Designing a minibinder against ribosome-binding factor A

A phenylalanine on one of its helices was the most distinctive residue of the site on bacterial ribosome-binding factor A, a protein that helps the small ribosomal subunit mature. The site also included a patch of strands and a long, acidic C-terminal stretch. All structures and binding outcomes here were computed predictions, with no affinity measurements behind them.

Target sequence: MTSRRTAKAAQAIRETVSSAILFGLKDPRVKNVTVLSVECSGDLRNAKVYVSVMGDAKTQSLTMHGLNSARGFLQSKVGDRLQTRYTPILKFVLDPSVKRSFETTQVLRELGDDTESVSPEEIEDEAND

Starting binder sequence: DSLEVREEVVRDARGMARFLKRMDDAIKAGDPDGAEEQLAAFQEHKQQIRELYHENDLELGRRVINILFRMLLAQNELWQLLNQ

Structure prediction before any mutation:
């Protein structure tokens, strides 16, 4: 297994889990969750999903319980996307650290520009990068 | 109407980006109540997109999905700054 293959799997897992959290889960405990990064094992059988949760420690604990309850659903979505021999087992890790970005203002400007460039006709189109 | 729904998603996404910018401005101005107000407006528009998605069985393109993810990352960073 190569680092390129592991990196591609990690990106696909990040996208799939983030989308499923945003749109697929209806558990009221699972809100205000941001997927920060994914670390996938070299054999693609395990993945750590690092998350941040907005709220106090009590809210964070309840939210992590909700994520863990949804593990089977989230793993099913990942398995459908990856189509690998084995679906990776997901481990959710609460990561409270956020590194400050020296470029926050530039990131916000780019988001403004990007949202202004999206047309309704391309909502379902493949994105250009 | 599918086009009308997609137009509403675009309007909500554009609003979300504007509210993040206003939240950043409020944090820089030392206005935590203003920042919280902008965060609440961001969350409201996010919820509206979720409702449109479910009510209309939307399939959002990868570019739009990635823009939404980048906004959630930025919102998380701004929230952390607000709550230091």
């Amino acid at each position: 297994m190569t680092s390129r293959r592991t990196a591609k799997a990690a990106q696909a897992i990040r996208e799939t889990v983030s989308s499923a959290i945003l749109f697929g889960l209806k558990d009221p405990r699972v809100k205000n969750v941001t997927v920060l990064s994914v670390e996938c094992s070299g054999d693609l059988r395990n993945a750590k999903v690092y998350v941040s949760v907005m709220g106090d420690a009590k809210t964070q604990s309840l939210t992590m319980h909700g994520l863990n309850s949804a593990r089977g659903f989230l793993q099913s979505k990942v398995g459908d996307r990856l189509q690998t021999r084995y679906t990776p087992i997901l481990k959710f890790v609460l990561d409270p650290s956020v590194k400050r970005s020296f470029e926050t203002t530039q990131v916000l400007r780019e988001l403004g520009d990007d949202t202004e460039s999206v047309s309704p006709e391309e909502i379902e189109d493949e994105a250009n990068d | 109407d599918s086009l009308e729904v997609r137009e509403e998603v675009v309007r909500d996404a554009r609003g979300m980006a504007r509210f993040l910018k206003r939240m950043d401005d409020a944090i820089k101005a030392g206005d935590p109540d203003g920042a919280e107000e902008q965060l609440a407006a961001f969350q409201e528009h996010k919820q509206q997109i979720r409702e449109l998605y479910h009510e209309n069985d939307l399939e959002l393109g990868r570019r739009v999905i990635n823009i939404l993810f980048r906004m959630l990352l930025a919102q998380n960073e701004l929230w952390q700054l607000l709550n230091q």

The binder had 84 residues in three helices. Helix 2 lay against that phenylalanine, target Phe23, helix 1 ran along the C-terminal stretch, and helix 3 reached across to the strands. Each trial made substitutions in the best design so far, called the baseline, and was compared with it. Target residues are marked as such, and all others belong to the binder.

Trial 1. With His54 to Met and Leu73 to Asp, predicted binding was reduced. In helix 2, Met54 exchanged a hydrogen bond to the backbone of target Phe23 for packing on target Lys26. In helix 3, Leu73 had rested on target Thr34 and Leu36, whereas Asp73 formed a salt bridge with target Arg14. The ion pair may have been poor compensation for uncovering a nonpolar patch, although neither substitution was tested alone.

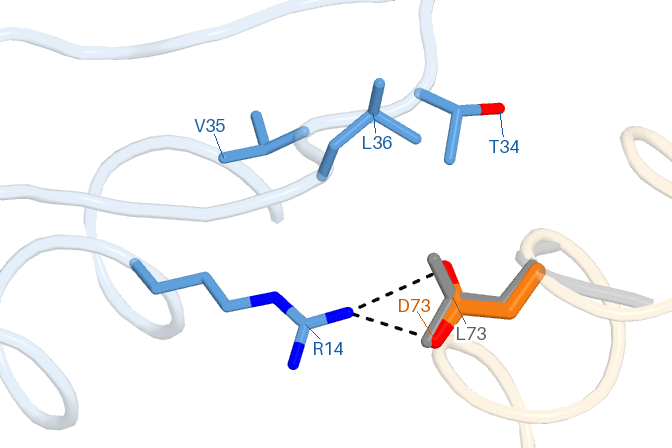
Leu73 to Asp near target Arg14, Thr34, Val35 and Leu36, with the old side chain gray, the new one orange and target residues blue. Each close-up shows one of several predicted models, with close polar atoms joined by dashes; a bond that most other predictions lack is treated as absent in the text.

Trial 2. Leu20 to Arg, Leu73 to Ile and Gln84 to Asn made predicted affinity fall sharply. The variant could not be placed reliably, so its contacts were unknown. Leu20 in helix 1 had packed on target Leu108 and Leu73 on the strands, while Gln84 had no lasting partner. A charge beside target Leu108 was a plausible but unproven cause.

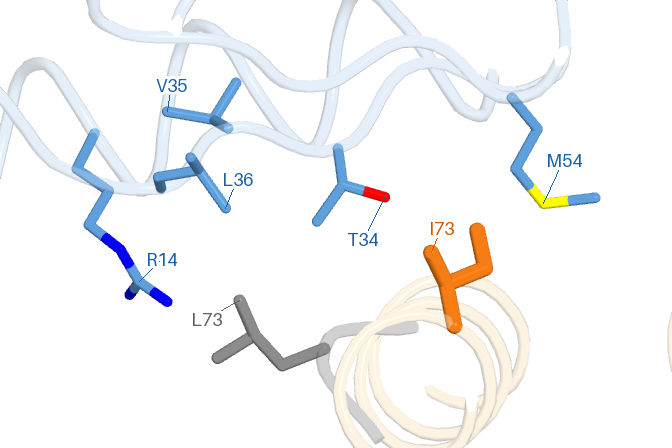
Leu73 to Ile, overlaid on the baseline pose, near target Thr34, Val35 and Leu36.

Trial 3. A variant carrying Ser2 to Met and Asn76 to Asp was predicted to bind far more weakly. No dependable binding arrangement emerged. Ser2 had made no consistent contact, and Asn76 in helix 3 had hydrogen-bonded to target Ser52. Aspartate can also accept such a bond, so these contacts did not explain the loss.

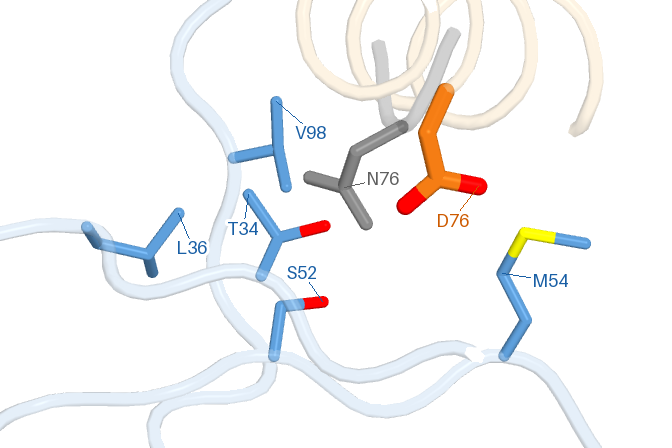
Asn76 to Asp, overlaid on the baseline pose, near target Thr34, Ser52 and Met54.

Trial 4. After Glu7 to Tyr, Val9 to Ala and Ala74 to Ile, the modelled interface deteriorated greatly. Ile74 in helix 3 reached target Thr104, Val107 and Leu108, where alanine had made little contact. However, the binder shifted, and positions 6, 7, 9 and 10 lost their packing around target Pro120 and Ile123. The helix 1 substitutions may have loosened that end, or the bulky isoleucine may have displaced the binder.

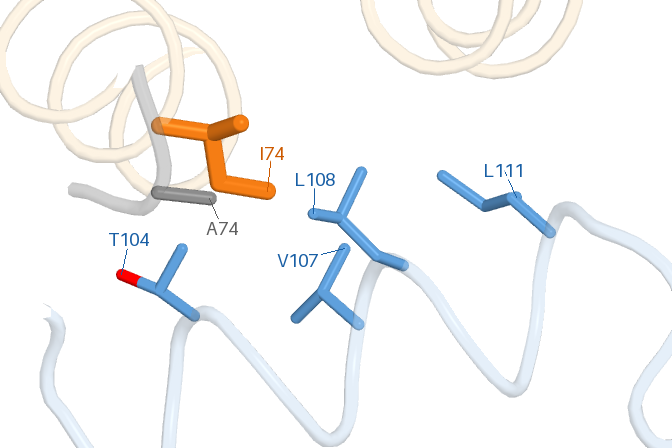
Ala74 to Ile beside target Thr104, Val107, Leu108 and Leu111.

Trial 5. With Glu59 to Pro, Gly61 to Ser and Asn76 to Asp, predicted binding was improved, and all three entered the baseline. In the loop before helix 3, Pro59 packed on target Glu124 and made a backbone hydrogen bond with target Asp125. Ser61 kept glycine's backbone bond to target Ile123 and added a bond to the backbone of target Glu122. A stiffer, less acidic loop plausibly suited this acidic tail. Asp76 still bonded to target Ser52 and now touched target Thr34, so aspartate could be accommodated despite trial 3.

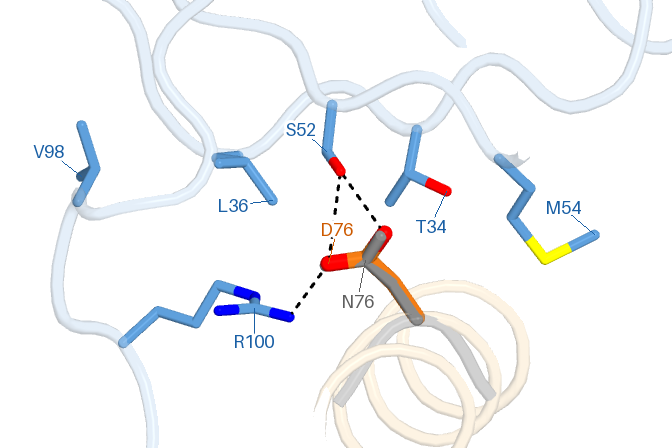
Asn76 to Asp among target Thr34, Leu36, Ser52 and Met54.

Trial 6. Arg6 to Ala, Gln75 to Glu and Leu81 to Arg left predicted binding unchanged, and the baseline stayed. Ala6 still packed on target Pro120 and Ile123 but no longer reached target Glu124. Glu75 lay on target Met54 as glutamine had, and Arg81 hydrogen-bonded to target Thr104. Either these positions were permissive or small gains and losses cancelled.

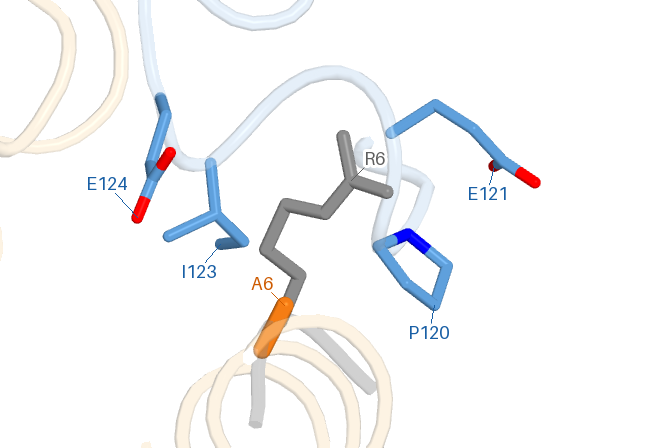
Arg6 to Ala beside target Pro120, Ile123 and Glu124.

Trial 7. Ser61 to Pro together with Glu77 to Leu made predicted affinity fall. Pro61, which has neither a hydroxyl nor a backbone NH, replaced the hydrogen bonds to the tail with packing on target Ile123 and Glu126. Leu77 in helix 3 gave up a salt bridge with target Arg100 and lay against target Lys99 and Thr104. Both substitutions traded polar contacts for nonpolar ones, and either could have been responsible.

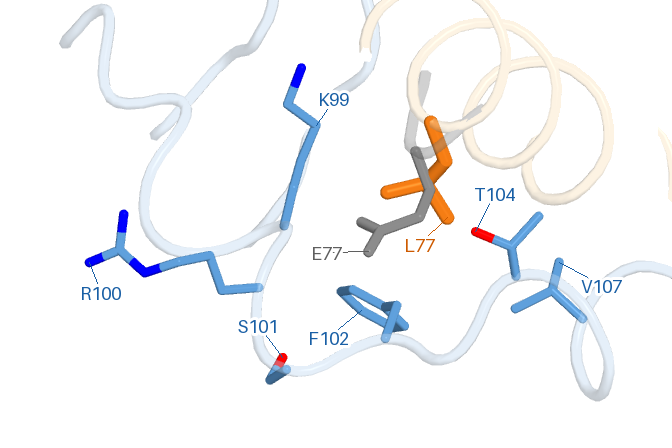
Glu77 to Leu near target Lys99, Arg100 and Thr104.

Trial 8. The combination of His54 to Met and Phe69 to Leu was predicted to bind more tightly and became the baseline. Met54 again left the backbone of target Phe23 to pack on target Lys26, while Arg50 gained a hydrogen bond to the backbone of target Leu25. Leu69 in helix 3 kept contact with target Glu15 and Ser18 but not Ser19, and may have fitted this polar helix face better than a rigid ring. The return of Met54 pointed to Asp73 as the likelier liability in trial 1.

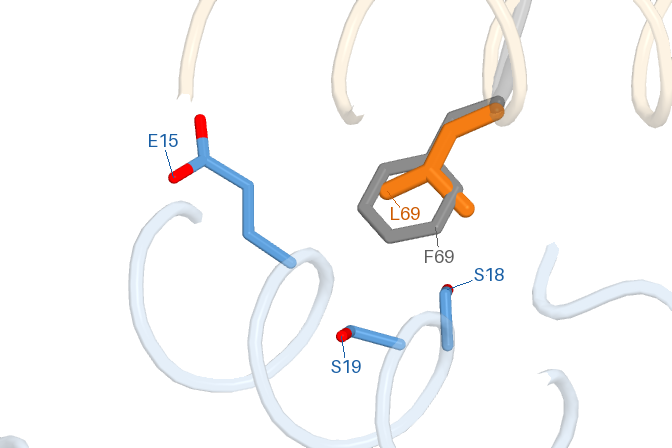
Phe69 to Leu facing target Glu15, Ser18 and Ser19.

Trial 9. With Ala13 to Asn and Asp76 to Glu, predicted binding was greatly reduced. The binder took up a different pose. Ala13 in helix 1 had only grazed target Thr115, and Asn13 found no regular partner. Glu76 kept the bond to target Ser52 and reached target Met54 and Lys99, forming a salt bridge with the latter, but left target Thr34. Its extra length, or a polar residue at position 13, may have disturbed the fit.

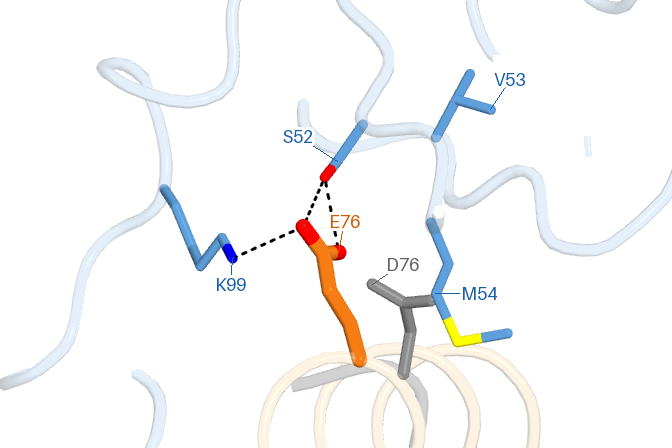
Asp76 to Glu, with the two binders superimposed, near target Ser52, Met54 and Lys99.

Trial 10. Leu73 to Ile and Glu77 to Leu caused the modelled interface to deteriorate. Ile73 kept contact with target Leu36 and added target Thr34. Leu77 packed on target Phe102, whereas glutamate had only brushed target Arg100. These added contacts did not account for the decline. Each substitution had now appeared twice in variants with weaker predicted binding, though never alone.

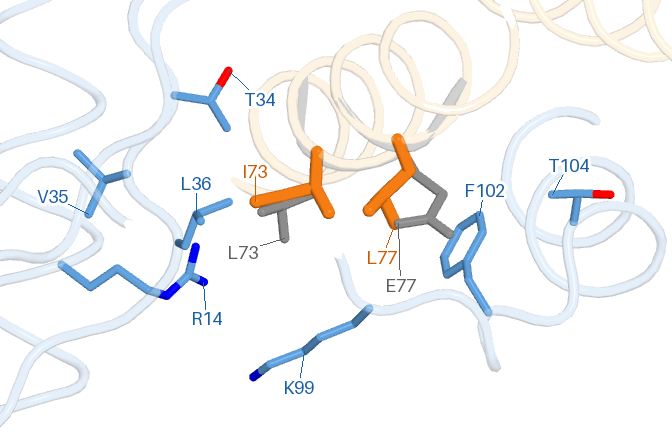
Leu73 to Ile and Glu77 to Leu near target Thr34, Leu36, Lys99 and Phe102.

Trial 11. Tyr53 to Val and Ala74 to Val made predicted affinity rise, and both were carried forward. Val53 in helix 2 still packed on target Phe23, and Arg50 regained contact with that ring. Val74 settled against target Val107 and Leu108, which alanine had scarcely reached. Valine may have filled this hydrophobic space without the displacement seen in the Ile74 variant, but the gain could not be divided between the two positions.

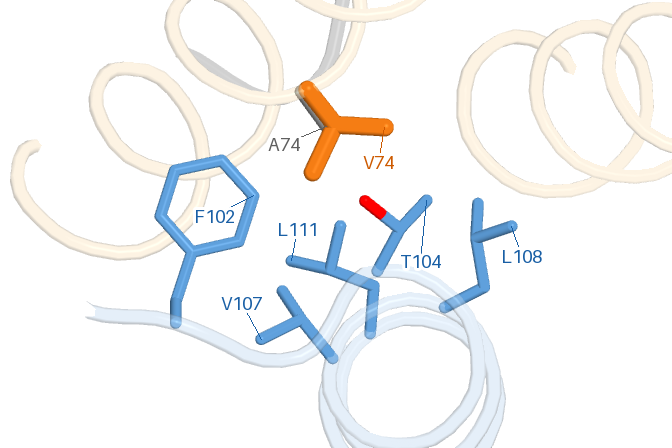
Ala74 to Val beside target Val107, Leu108 and Leu111.

Trial 12. With Arg63 to Leu and Asp76 to Pro, the binder was predicted to bind much more weakly. Its position on the target was left uncertain. Arg63 in helix 3 had hydrogen-bonded to target Ser117 and formed a salt bridge with target Glu122, neither of which a leucine side chain can do. Proline could not reproduce the bond from Asp76 to target Ser52 and may also have bent the helix.

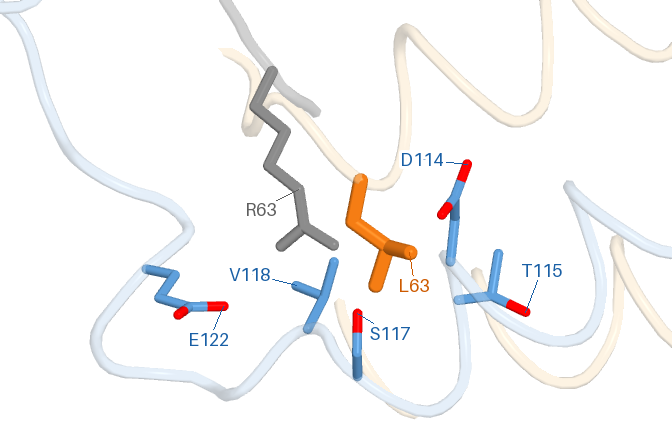
Arg63 to Leu, overlaid on the baseline pose, near target Asp114, Ser117 and Glu122.

Trial 13. Leu3 to Arg and Ser61 to Pro produced essentially no change in predicted affinity, and neither was kept. Arg3, at the start of helix 1, formed a salt bridge with target Glu121 where leucine had hardly touched the target. Pro61 replaced the serine's hydrogen bonds with packing on target Glu122 and Ile123. Its tolerance here shifted suspicion in trial 7 toward Leu77.

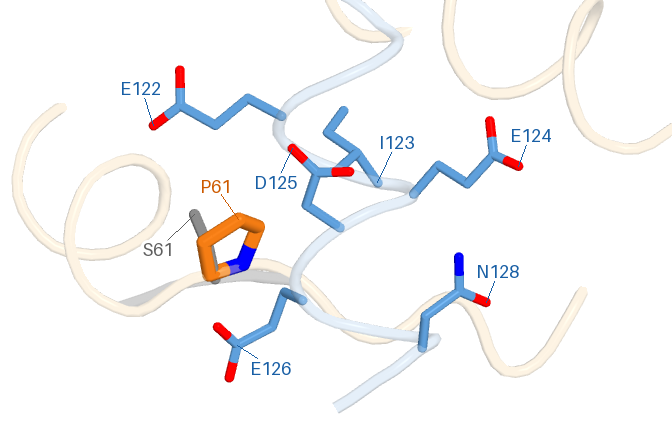
Ser61 to Pro along target Glu122, Ile123, Glu124 and Asp125.

Trial 14. After Ser2 to Met and Leu3 to Arg, predicted binding was unchanged. Met2 skimmed target Glu124 just as serine had, and Arg3 did not repeat its salt bridge. The binder's N-terminus seemed to contribute little. Met2 and Asp76 coexisted here without penalty, so the result of trial 3 remained unexplained.

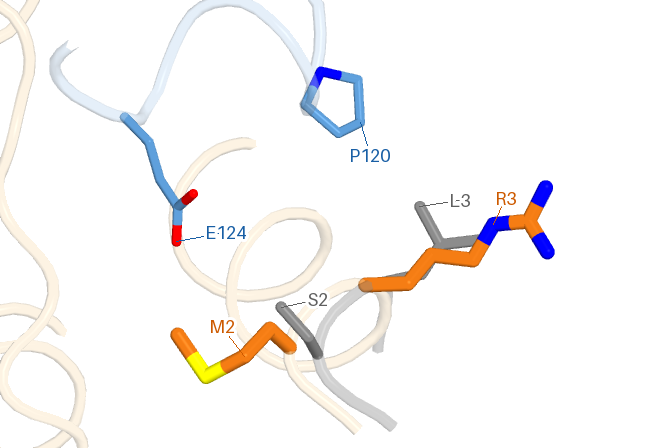
Ser2 to Met and Leu3 to Arg near target Pro120 and Glu124.

Trial 15. Lys21 to Arg and Arg62 to Gln left predicted affinity level with the baseline. Arg21 in helix 1 largely withdrew from target Leu108. Gln62, at the start of helix 3, lost a salt bridge with target Glu15 but also removed a positive charge from beside target Arg81. The lost attraction and relieved repulsion may have balanced.

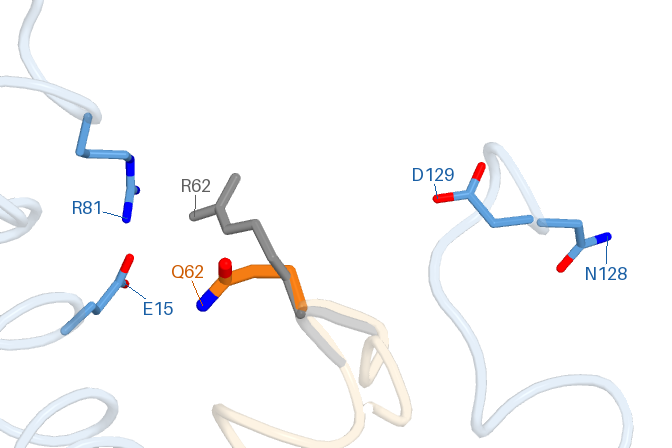
Arg62 to Gln near target Glu15 and Arg81.

Trial 16. With Glu7 to Asp and Asp24 to Ala, the modelled interface was about as good as before. Both shorter side chains in helix 1 drew back, Asp7 from target Pro120 and Ala24 from target Leu108. Acidic residues resting on nonpolar ones had probably offered little.

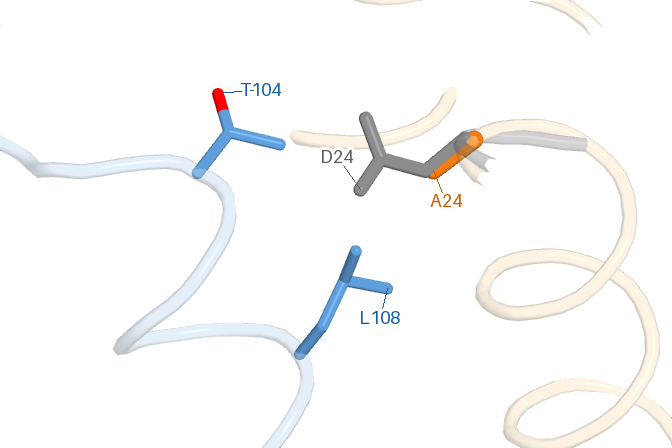
Asp24 to Ala beside target Thr104 and Leu108.

Trial 17. Leu3 to Arg, Lys21 to Thr and Ser61 to Pro made no appreciable difference to predicted binding. Arg3 had no stable partner, and Thr21 fell short of the lysine's packing on target Leu108. Pro61 again lay on target Glu122 and Ile123. Since it was tolerated without the Arg3 salt bridge, the hydrogen bonds of Ser61 appeared replaceable.

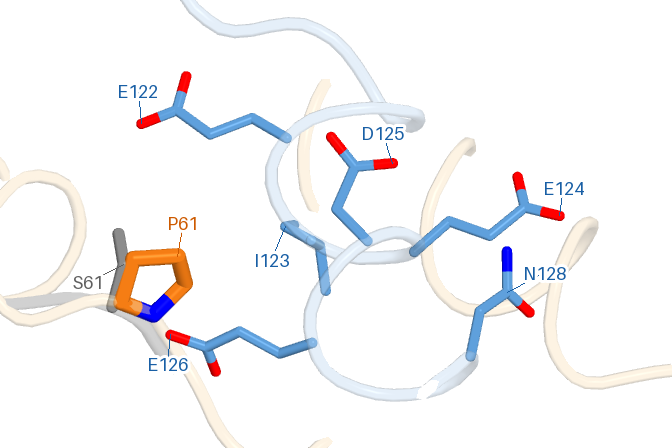
Ser61 to Pro beside target Glu122, Ile123 and Asp125.

Trial 18. Ala17 to Ile and Pro59 to Arg left predicted binding unchanged. Ile17 in helix 1 extended its packing from target Leu111 to target Thr115, but Arg14 lost its hydrogen bond to that threonine's backbone. Arg59 exchanged packing on target Glu124 for a backbone bond with target Asp125. It formed no salt bridge, so nearby acids did not guarantee a benefit from added positive charge.

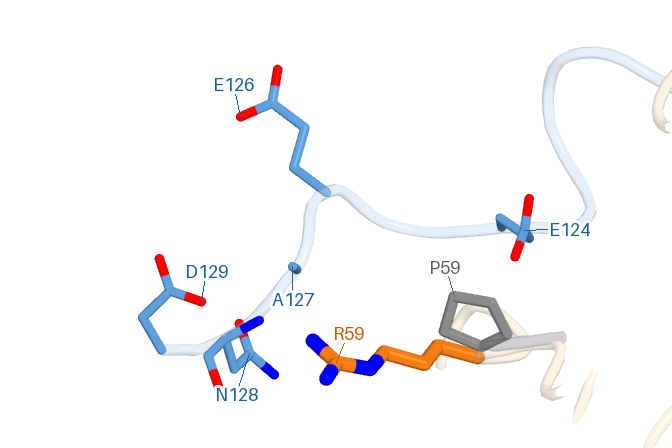
Pro59 to Arg near target Glu124, Glu126 and Asp129.

Trial 19. With Ser2 to Arg and Gln80 to Arg, predicted affinity held steady, and the baseline stayed. Arg2 gained a salt bridge with target Glu124, while Arg80 in helix 3 traded a hydrogen bond to target Ser52 for packing on target Pro96. The changes may have offset each other, or an exposed ion pair may have been worth little in water.

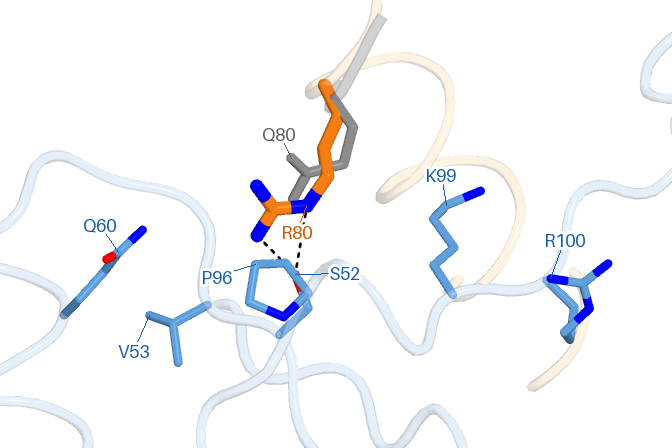
Gln80 to Arg near target Ser52, Pro96 and Lys99.

The best design overall came from trial 11. It carried Tyr53 to Val, His54 to Met, Glu59 to Pro, Gly61 to Ser, Phe69 to Leu, Ala74 to Val and Asn76 to Asp. It was predicted to bind far more tightly than the starting binder, with a confidently modelled interface.

Final binder sequence: DSLEVREEVVRDARGMARFLKRMDDAIKAGDPDGAEEQLAAFQEHKQQIRELVMENDLPLSRRVINILLRMLLVQDELWQLLNQ

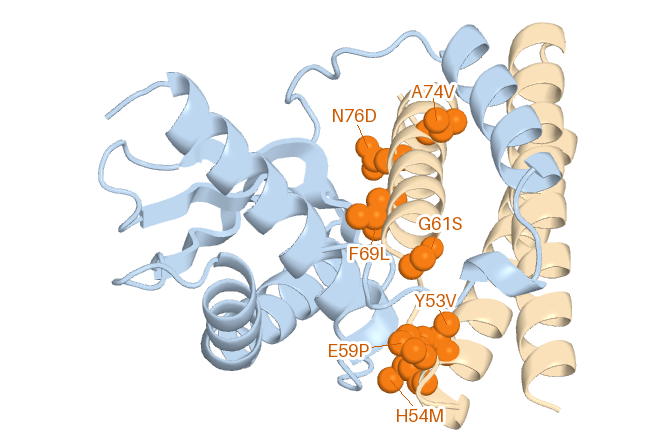
The final complex, with the target pale blue, the binder pale orange and the side chains that differ from the start as orange spheres.

The predictions favored nonpolar side chains of moderate size over the target's hydrophobic patches. Ile49, Val53, Met54, Leu60 and Leu68 surrounded target Phe23, and Leu69 lay on target Ser18. Ala17, Met71 and Val74 covered target Val107, Leu108 and Leu111, while Val9, Val10 and Val64 held target Ile123. On the strands, the favored arrangement was Leu73 on target Leu36, Trp79 on target Met54, and a short hydrogen-bonding residue at position 76 for target Ser52.

Along the acidic stretch, the best model placed Arg14 against the target backbone, Arg63 at target Glu122 and Arg70 at target Glu110 and Asp114. It also had a loop with Pro59 and Ser61, although Arg59 and Pro61 were tolerated. Extra arginines at the edges brought no predicted gain.

The predictions argued against Arg20, Asp73 or Ile73, Ile74, Glu76 or Pro76, Leu77, Asn13, Leu63, and Tyr7 with Ala9. Each came with other substitutions, so these remained cautions rather than isolated effects. Overall, the predictions favored modest adjustments of fit that preserved the pose over simply adding contacts.